The target is Peptidase M23 from Flavobacterium, possibly a single domain of it, with the sequence: MNKSILILAIVAFTTFTSCRSAAQKETAAKNNFVDAKQDLQDTKIDNANQWIKFRAESQAKIADNEKRIAELKVRMNEPGKTFDGLYRTRIEKLESKNAELKSRLRNYDGNQTQWKTFKSDFNRDMNEIGNNIKDLFR

The starting binder is a nanobody with the sequence: EVQLVESGGGLVQAGGSLRLSCAASGSNVRLRYRRWYRQAPGKQRELVASIYRGGSTAYVDSVKGRFTISRDNAENTLYLQMNSLKPEDTAVYYCWDQPGFLSDDEYWGQGTQVTVSS

A model of the two together, with the target as the first chain:
Amino acid sequence: MNKSILILAIVAFTTFTSCRSAAQKETAAKNNFVDAKQDLQDTKIDNANQWIKFRAESQAKIADNEKRIAELKVRMNEPGKTFDGLYRTRIEKLESKNAELKSRLRNYDGNQTQWKTFKSDFNRDMNEIGNNIKDLFR
Amino acid sequence: EVQLVESGGGLVQAGGSLRLSCAASGSNVRLRYRRWYRQAPGKQRELVASIYRGGSTAYVDSVKGRFTISRDNAENTLYLQMNSLKPEDTAVYYCWDQPGFLSDDEYWGQGTQVTVSS
């Protein structure tokens, strides 16, 4: 092999490899960007579907809580029943908490970065309402 | 018993910023349901911002995008960062805490005056 031919082959191979490698990196970067955009769009659609389902389920639970609170109010006025002096106050506080959940649900703006925390906080308070209603029926 | 003390109020020009602090002290401090309220002269006290146990937040529409509620649980401190202040934000600002979900106890601070001049 001639030293001049080897030098040209090395330079040409290096230049060709560098250009090909740069083109391959640019193509890979474009594909990664397209894939990231599609994944972001799929996440937005999935979050919107989760929100629709969550809102419907939560509205139903809020309505059920309203019904059970109304039943507690009827029980509070039954003849011959004696209740703790705080019983009425607890029912009124539960009604206020349930109405606040309704407002929180209505005012949620769909912020995807807050969705997990919003859902966790909402469900925690919903469970507290349910448990306290159950305790008042005992 | 818990004591709440607000600070950071004052006089500021419209478009300015203030940061309110609410320090909690006392035995068995548990800052679970925390809010800022405000009361303008001759008006009812109104909710401004809430922070929930897990860190989600809610704001009245008139302050959305301008005010940020936050907390430091290690320091038992609640904050309200108020940006782009307007004359209609002039009020006494109160912090509020309820330690439990149906706690009979509600704690109010004494309030800090915020005055926004045009």

The site is largely helical and rich in charged residues. With each chain numbered sequentially, rather than by an antibody scheme, the binder's CDR2 gathers around target Asp121, its CDR1 reaches Asp125, and its CDR3 lies against Lys93, Leu94 and Lys97. All structures here are computed, so every effect on binding is a prediction rather than a measurement. Each candidate derives from the best design so far, called the parent sequence.

Once Tyr33 to Thr, Gly54 to Glu and Asp104 to Trp are in the binder, predicted affinity is much lower. The original residues hydrogen-bond to target Asp125 and Asp121 and form a salt bridge with Lys93, respectively. The candidate has no reliable pose, and no single change can be blamed.

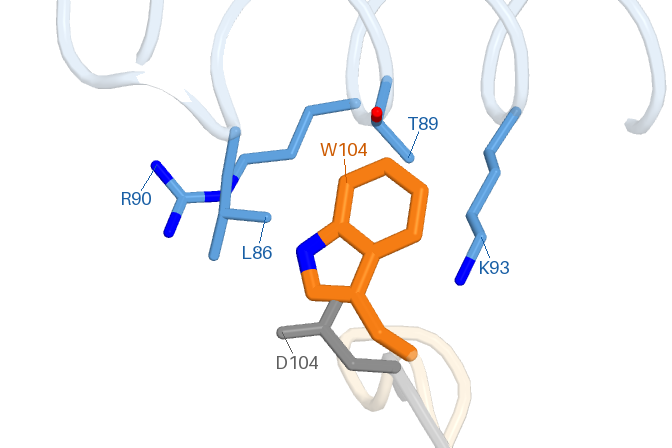
Asp104 to Trp is overlaid on the parent pose, with the old side chain gray, the new one orange, and target Leu86, Thr89, Arg90 and Lys93 blue. The close-ups each come from a single predicted structure, whose polar contacts are dashed; the text follows the consensus of the predictions, so the two can differ.

For Phe101 to Lys, the prediction is sharply reduced binding. This CDR3 ring rests against target Lys97, Asp125, Glu128 and Ile129, whereas the lysine candidate cannot be placed confidently. Lysine probably sacrifices that packing while bringing a like charge near Lys97.

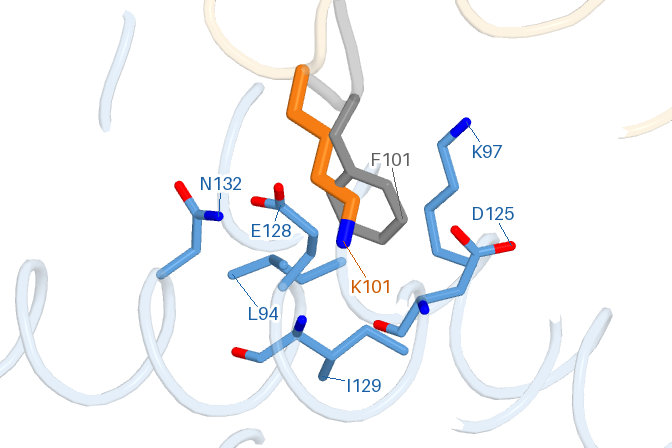
Phe101 to Lys is overlaid on the parent pose near target Lys97, Asp125, Glu128 and Ile129.

A candidate combining Arg32 to His with Ala58 to Glu is predicted to bind more strongly than the parent sequence. Position 32 makes no persistent contact in either form. Unlike alanine, Glu58 in CDR2 reaches the target, hydrogen-bonding to Ser103 and Asn107 and lying against the oppositely charged Arg104. Binder Arg35 also gains a salt bridge to target Glu100. The contacts suggest a role for Glu58, although neither change is tested alone, and both are carried forward.

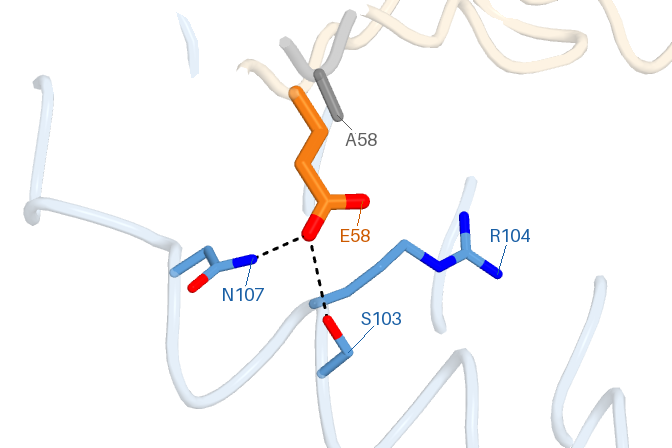
Ala58 to Glu is shown with target Ser103, Arg104 and Asn107.

With Arg53 to Glu in place, affinity is expected to be higher. Both side chains lie against target Arg124, but glutamate removes a close pairing of positive charges, which plausibly explains the gain. CDR3 also adjusts, bringing Phe101 onto target Leu101 and off Glu128. The change is retained.

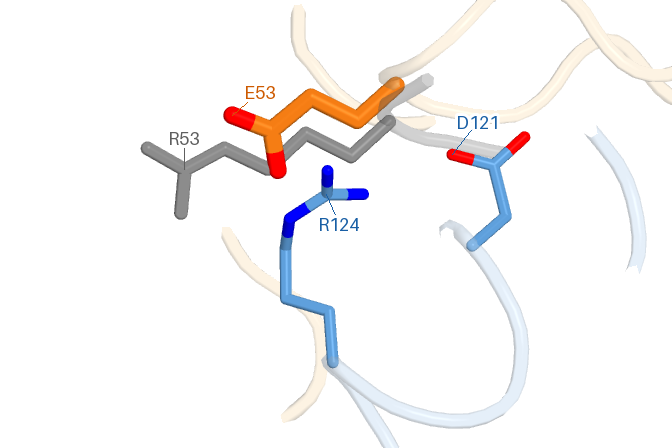
Arg53 to Glu is shown with target Asp121 and Arg124.

For Tyr52 to Pro, the computed effect is a large loss of binding. The CDR2 tyrosine sits against target Arg104 and Asp121, and no dependable pose emerges with proline, which removes the aromatic surface and may distort the backbone.

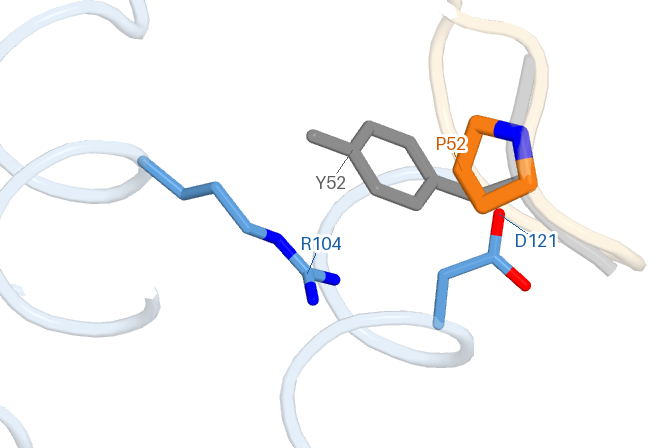
Tyr52 to Pro is overlaid on the parent pose beside target Arg104 and Asp121.

The candidate carrying Gly54 to Leu, Glu58 to Gln and Leu102 to Tyr is predicted to bind far more weakly than the parent sequence. Leu54 keeps the backbone hydrogen bond to target Asp121, but Gln58 loses the bond to Asn107. Tyr102 leaves target Lys97 and Glu128 to lie against Arg90 and Lys93, and binder Arg35 loses its salt bridge. Any of these shifts could contribute.

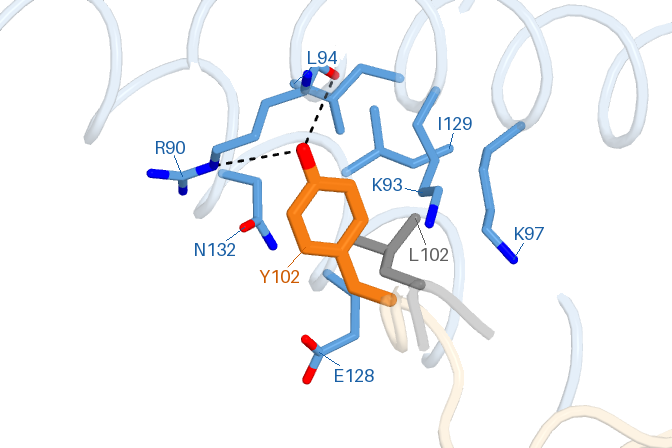
Leu102 to Tyr is shown with target Arg90, Lys93, Leu94, Lys97, Glu128 and Asn132.

Once Gly54 to Pro is introduced, modelled affinity falls steeply. Glycine bonds through its backbone to target Asp121, while the proline candidate finds no convincing placement. Proline lacks an amide hydrogen and restricts the loop, and either property could disrupt that bond.

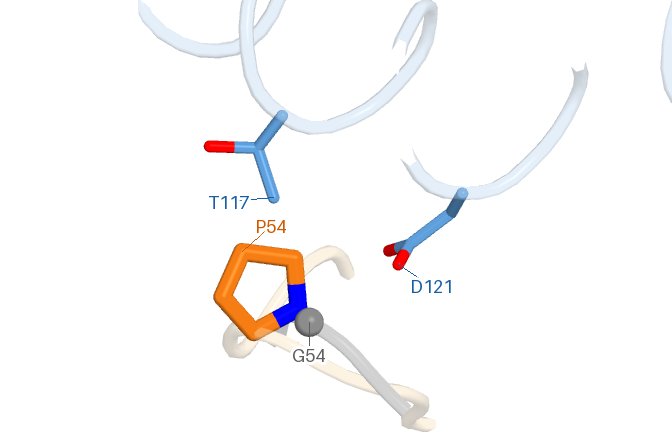
Gly54 to Pro is overlaid on the parent pose near target Thr117 and Asp121.

For Arg35 to Leu, the prediction is greatly reduced binding. Leucine cannot reproduce the salt bridge from CDR1 to target Glu100, and the pose becomes uncertain, suggesting that this charge pair helps anchor the binder.

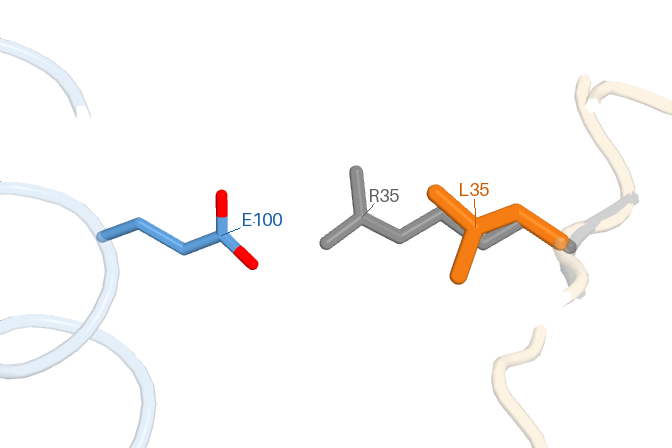
Arg35 to Leu is overlaid on the parent pose opposite target Glu100.

A candidate with Tyr52 to Phe and Ser56 to Leu is expected to bind much more weakly than the parent sequence. Phe52 still meets target Arg104 but no longer Asp121. Leu56 reaches target Gln114 and Phe118, giving up serine's backbone and side-chain hydrogen bonds to Asp121. Withdrawal from this aspartate is a likely cause, although the changes cannot be separated.

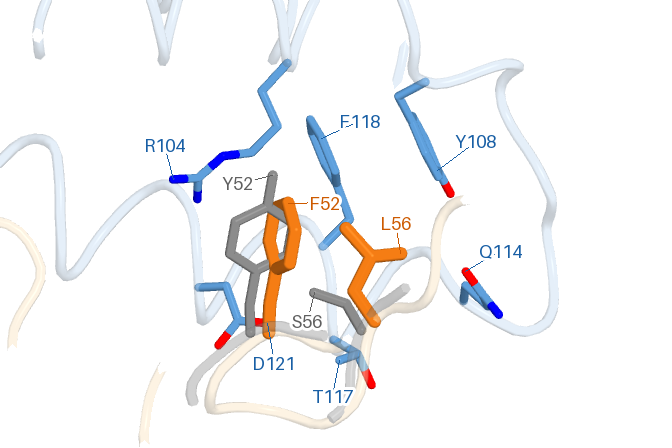
Ser56 to Leu and Tyr52 to Phe are shown with target Arg104, Gln114, Phe118 and Asp121.

With Ser56 to Val alone, predicted affinity is lower. Valine contacts target Tyr108 and Phe118 but, like leucine, forfeits both hydrogen bonds to Asp121. The added nonpolar contact apparently does not repay their loss.

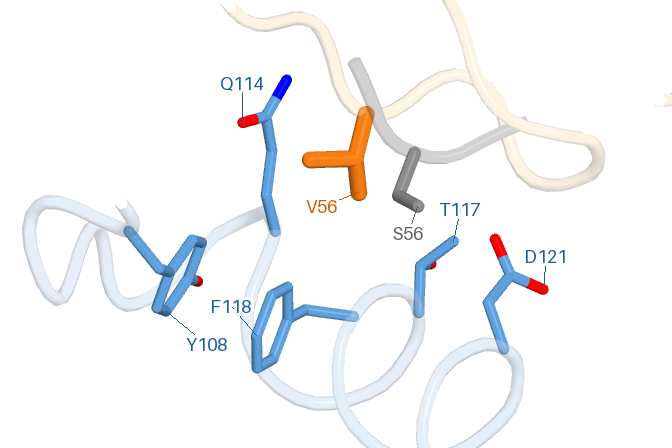
Ser56 to Val is shown with target Tyr108, Thr117, Phe118 and Asp121.

For Gly54 to Tyr, the computed result is far weaker binding. The backbone bond to target Asp121 is again at stake, and no trustworthy pose results. Since leucine preserved that bond earlier, size alone need not break it, but the ring may crowd the site or the loop may need glycine's flexibility.

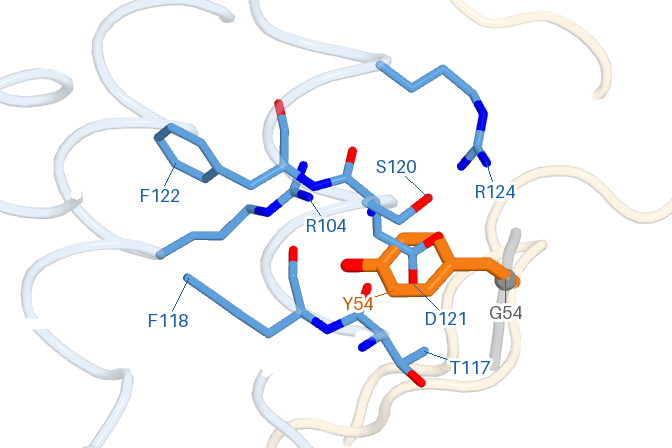
Gly54 to Tyr is overlaid on the parent pose near target Thr117, Ser120, Asp121 and Arg124.

The candidate combining Gly55 to Ser, Phe101 to Asn and Leu102 to Ile is predicted to bind much less strongly than the parent sequence. Gly55 only grazes the target, whereas the two CDR3 residues together cover target Leu94, Lys97, Leu101 and their neighbours. Lost hydrophobic packing is a reasonable guess, but the candidate's placement is unresolved.

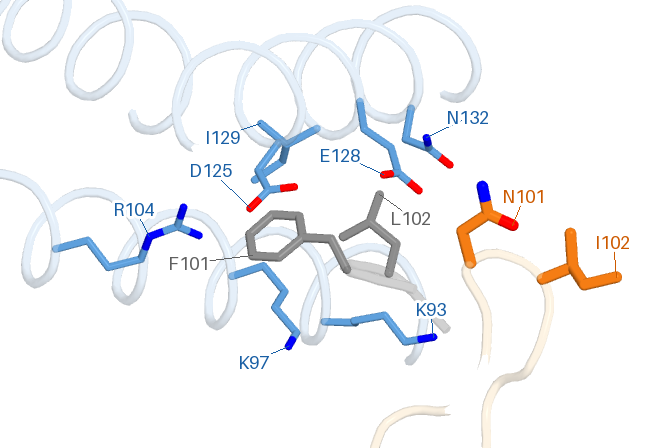
Phe101 to Asn and Leu102 to Ile are overlaid on the parent pose near target Lys93, Lys97, Asp125 and Asn132.

Once Tyr33 to Ser, Glu53 to Leu and Ser103 to Gly are in the binder, expected affinity is far lower. In the parent sequence, Tyr33 bonds to target Asp125, Glu53 lies against Arg124, and Ser103 just brushes Lys93. Serine may be too short to replace tyrosine, but without a credible pose the cause stays open.

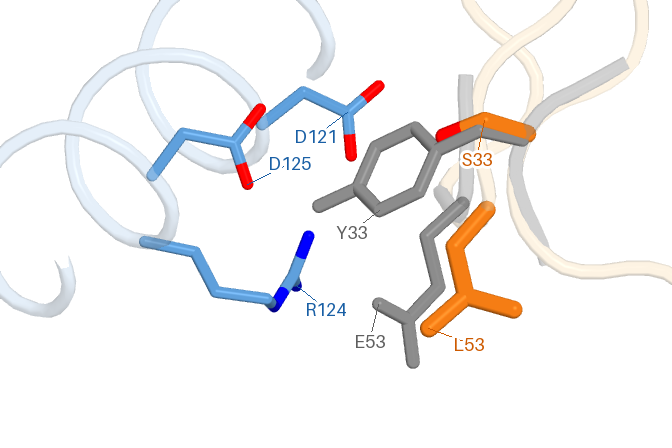
Glu53 to Leu and Tyr33 to Ser are overlaid on the parent pose beside target Asp121, Arg124 and Asp125.

For Glu53 to Pro, Ser56 to His and Asp104 to Gln together, the prediction is enhanced binding. Pro53 stays against target Arg124, which gains a hydrogen bond from binder Tyr33. His56 loses serine's side-chain bond to target Asp121 but keeps the backbone one, bonds to Gln114, and spreads across Tyr108, Thr117 and Phe118. Its polar ring may thus combine packing with hydrogen bonding as leucine and valine could not. Gln104 gives up the salt bridge to target Lys93. The gain belongs to the set, and all three changes enter the parent sequence.

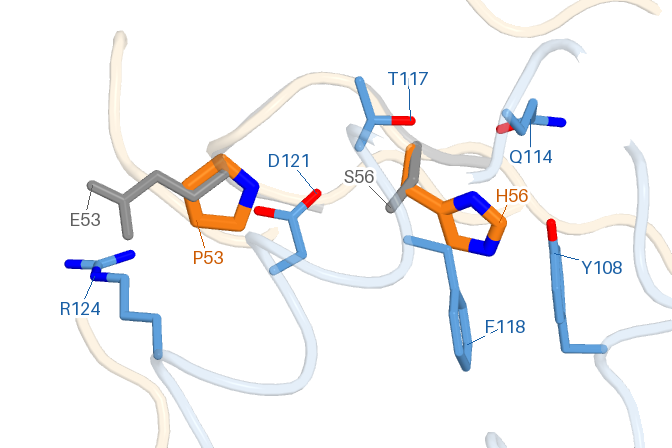
Ser56 to His and Glu53 to Pro are shown with target Tyr108, Gln114, Phe118, Asp121 and Arg124.

A candidate bearing Arg35 to Asp and His56 to Met is modelled to bind far more weakly than this parent sequence. Although Arg35 lies near the like charge of target Lys97, aspartate would turn its attraction to Glu100 into repulsion. Methionine is also unlikely to keep histidine's bond to target Gln114. Both explanations are inferences, as no reliable pose is found.

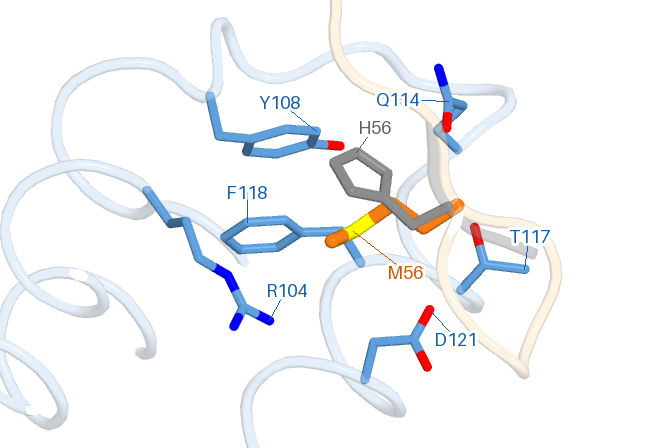
His56 to Met is overlaid on the parent pose near target Tyr108, Gln114, Phe118 and Asp121.

With Pro53 to Ser and Gln104 to Asp in place, predicted affinity is lower. Ser53 hydrogen-bonds to target Arg124 and Asp104 restores the salt bridge to Lys93, while binder Tyr33 loses its bond to Arg124. These contacts do not readily explain the decline, although proline may help hold CDR2 in shape.

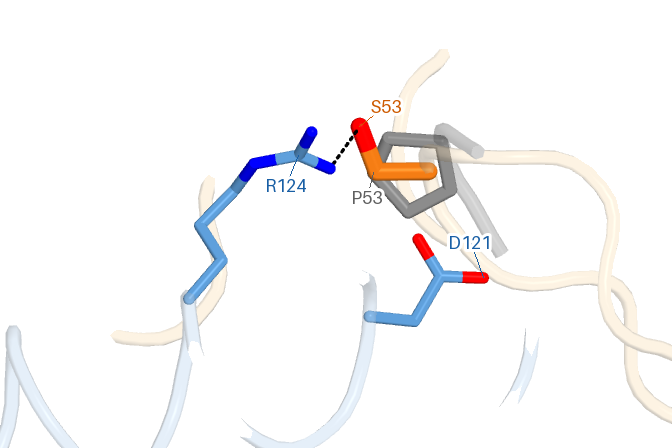
Pro53 to Ser is shown with target Asp121 and Arg124.

The best design overall carries Arg32 to His, Arg53 to Pro, Ser56 to His, Ala58 to Glu and Asp104 to Gln. It is predicted to bind far better than the starting nanobody, with a confidently modelled interface, and its sequence is: EVQLVESGGGLVQAGGSLRLSCAASGSNVRLHYRRWYRQAPGKQRELVASIYPGGHTEYVDSVKGRFTISRDNAENTLYLQMNSLKPEDTAVYYCWDQPGFLSQDEYWGQGTQVTVSS

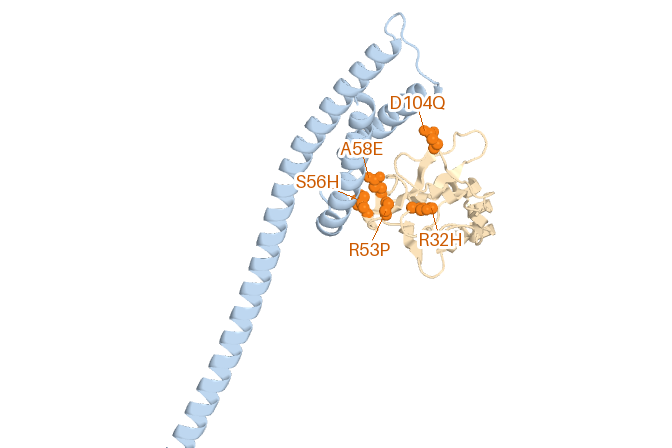
The whole final complex is shown with the target pale blue, the binder pale orange, and side chains that differ from the start as orange spheres.

Against this target, the predictions favor a CDR2 whose backbone hydrogen-bonds to target Asp121 through Gly54, Gly55 and residue 56, with Tyr52 packed alongside. Histidine at binder position 56 appears to add contact while preserving that arrangement. At position 53, facing target Arg124, glutamate is preferred to arginine, and proline features in the best combination. In CDR1, the predictions favor the positive Arg35 opposite target Glu100 and the long, polar Tyr33 reaching Arg124 and Asp125. In CDR3, they favor hydrophobic Phe101 and Leu102 over target Leu94, Lys97 and Leu101, while the salt bridge from binder position 104 appears dispensable.

The changes to avoid are proline at 52, proline or bulky residues at 54, aliphatic side chains at 56, removal of the positive charge at 35, and polar or charged replacements for Phe101.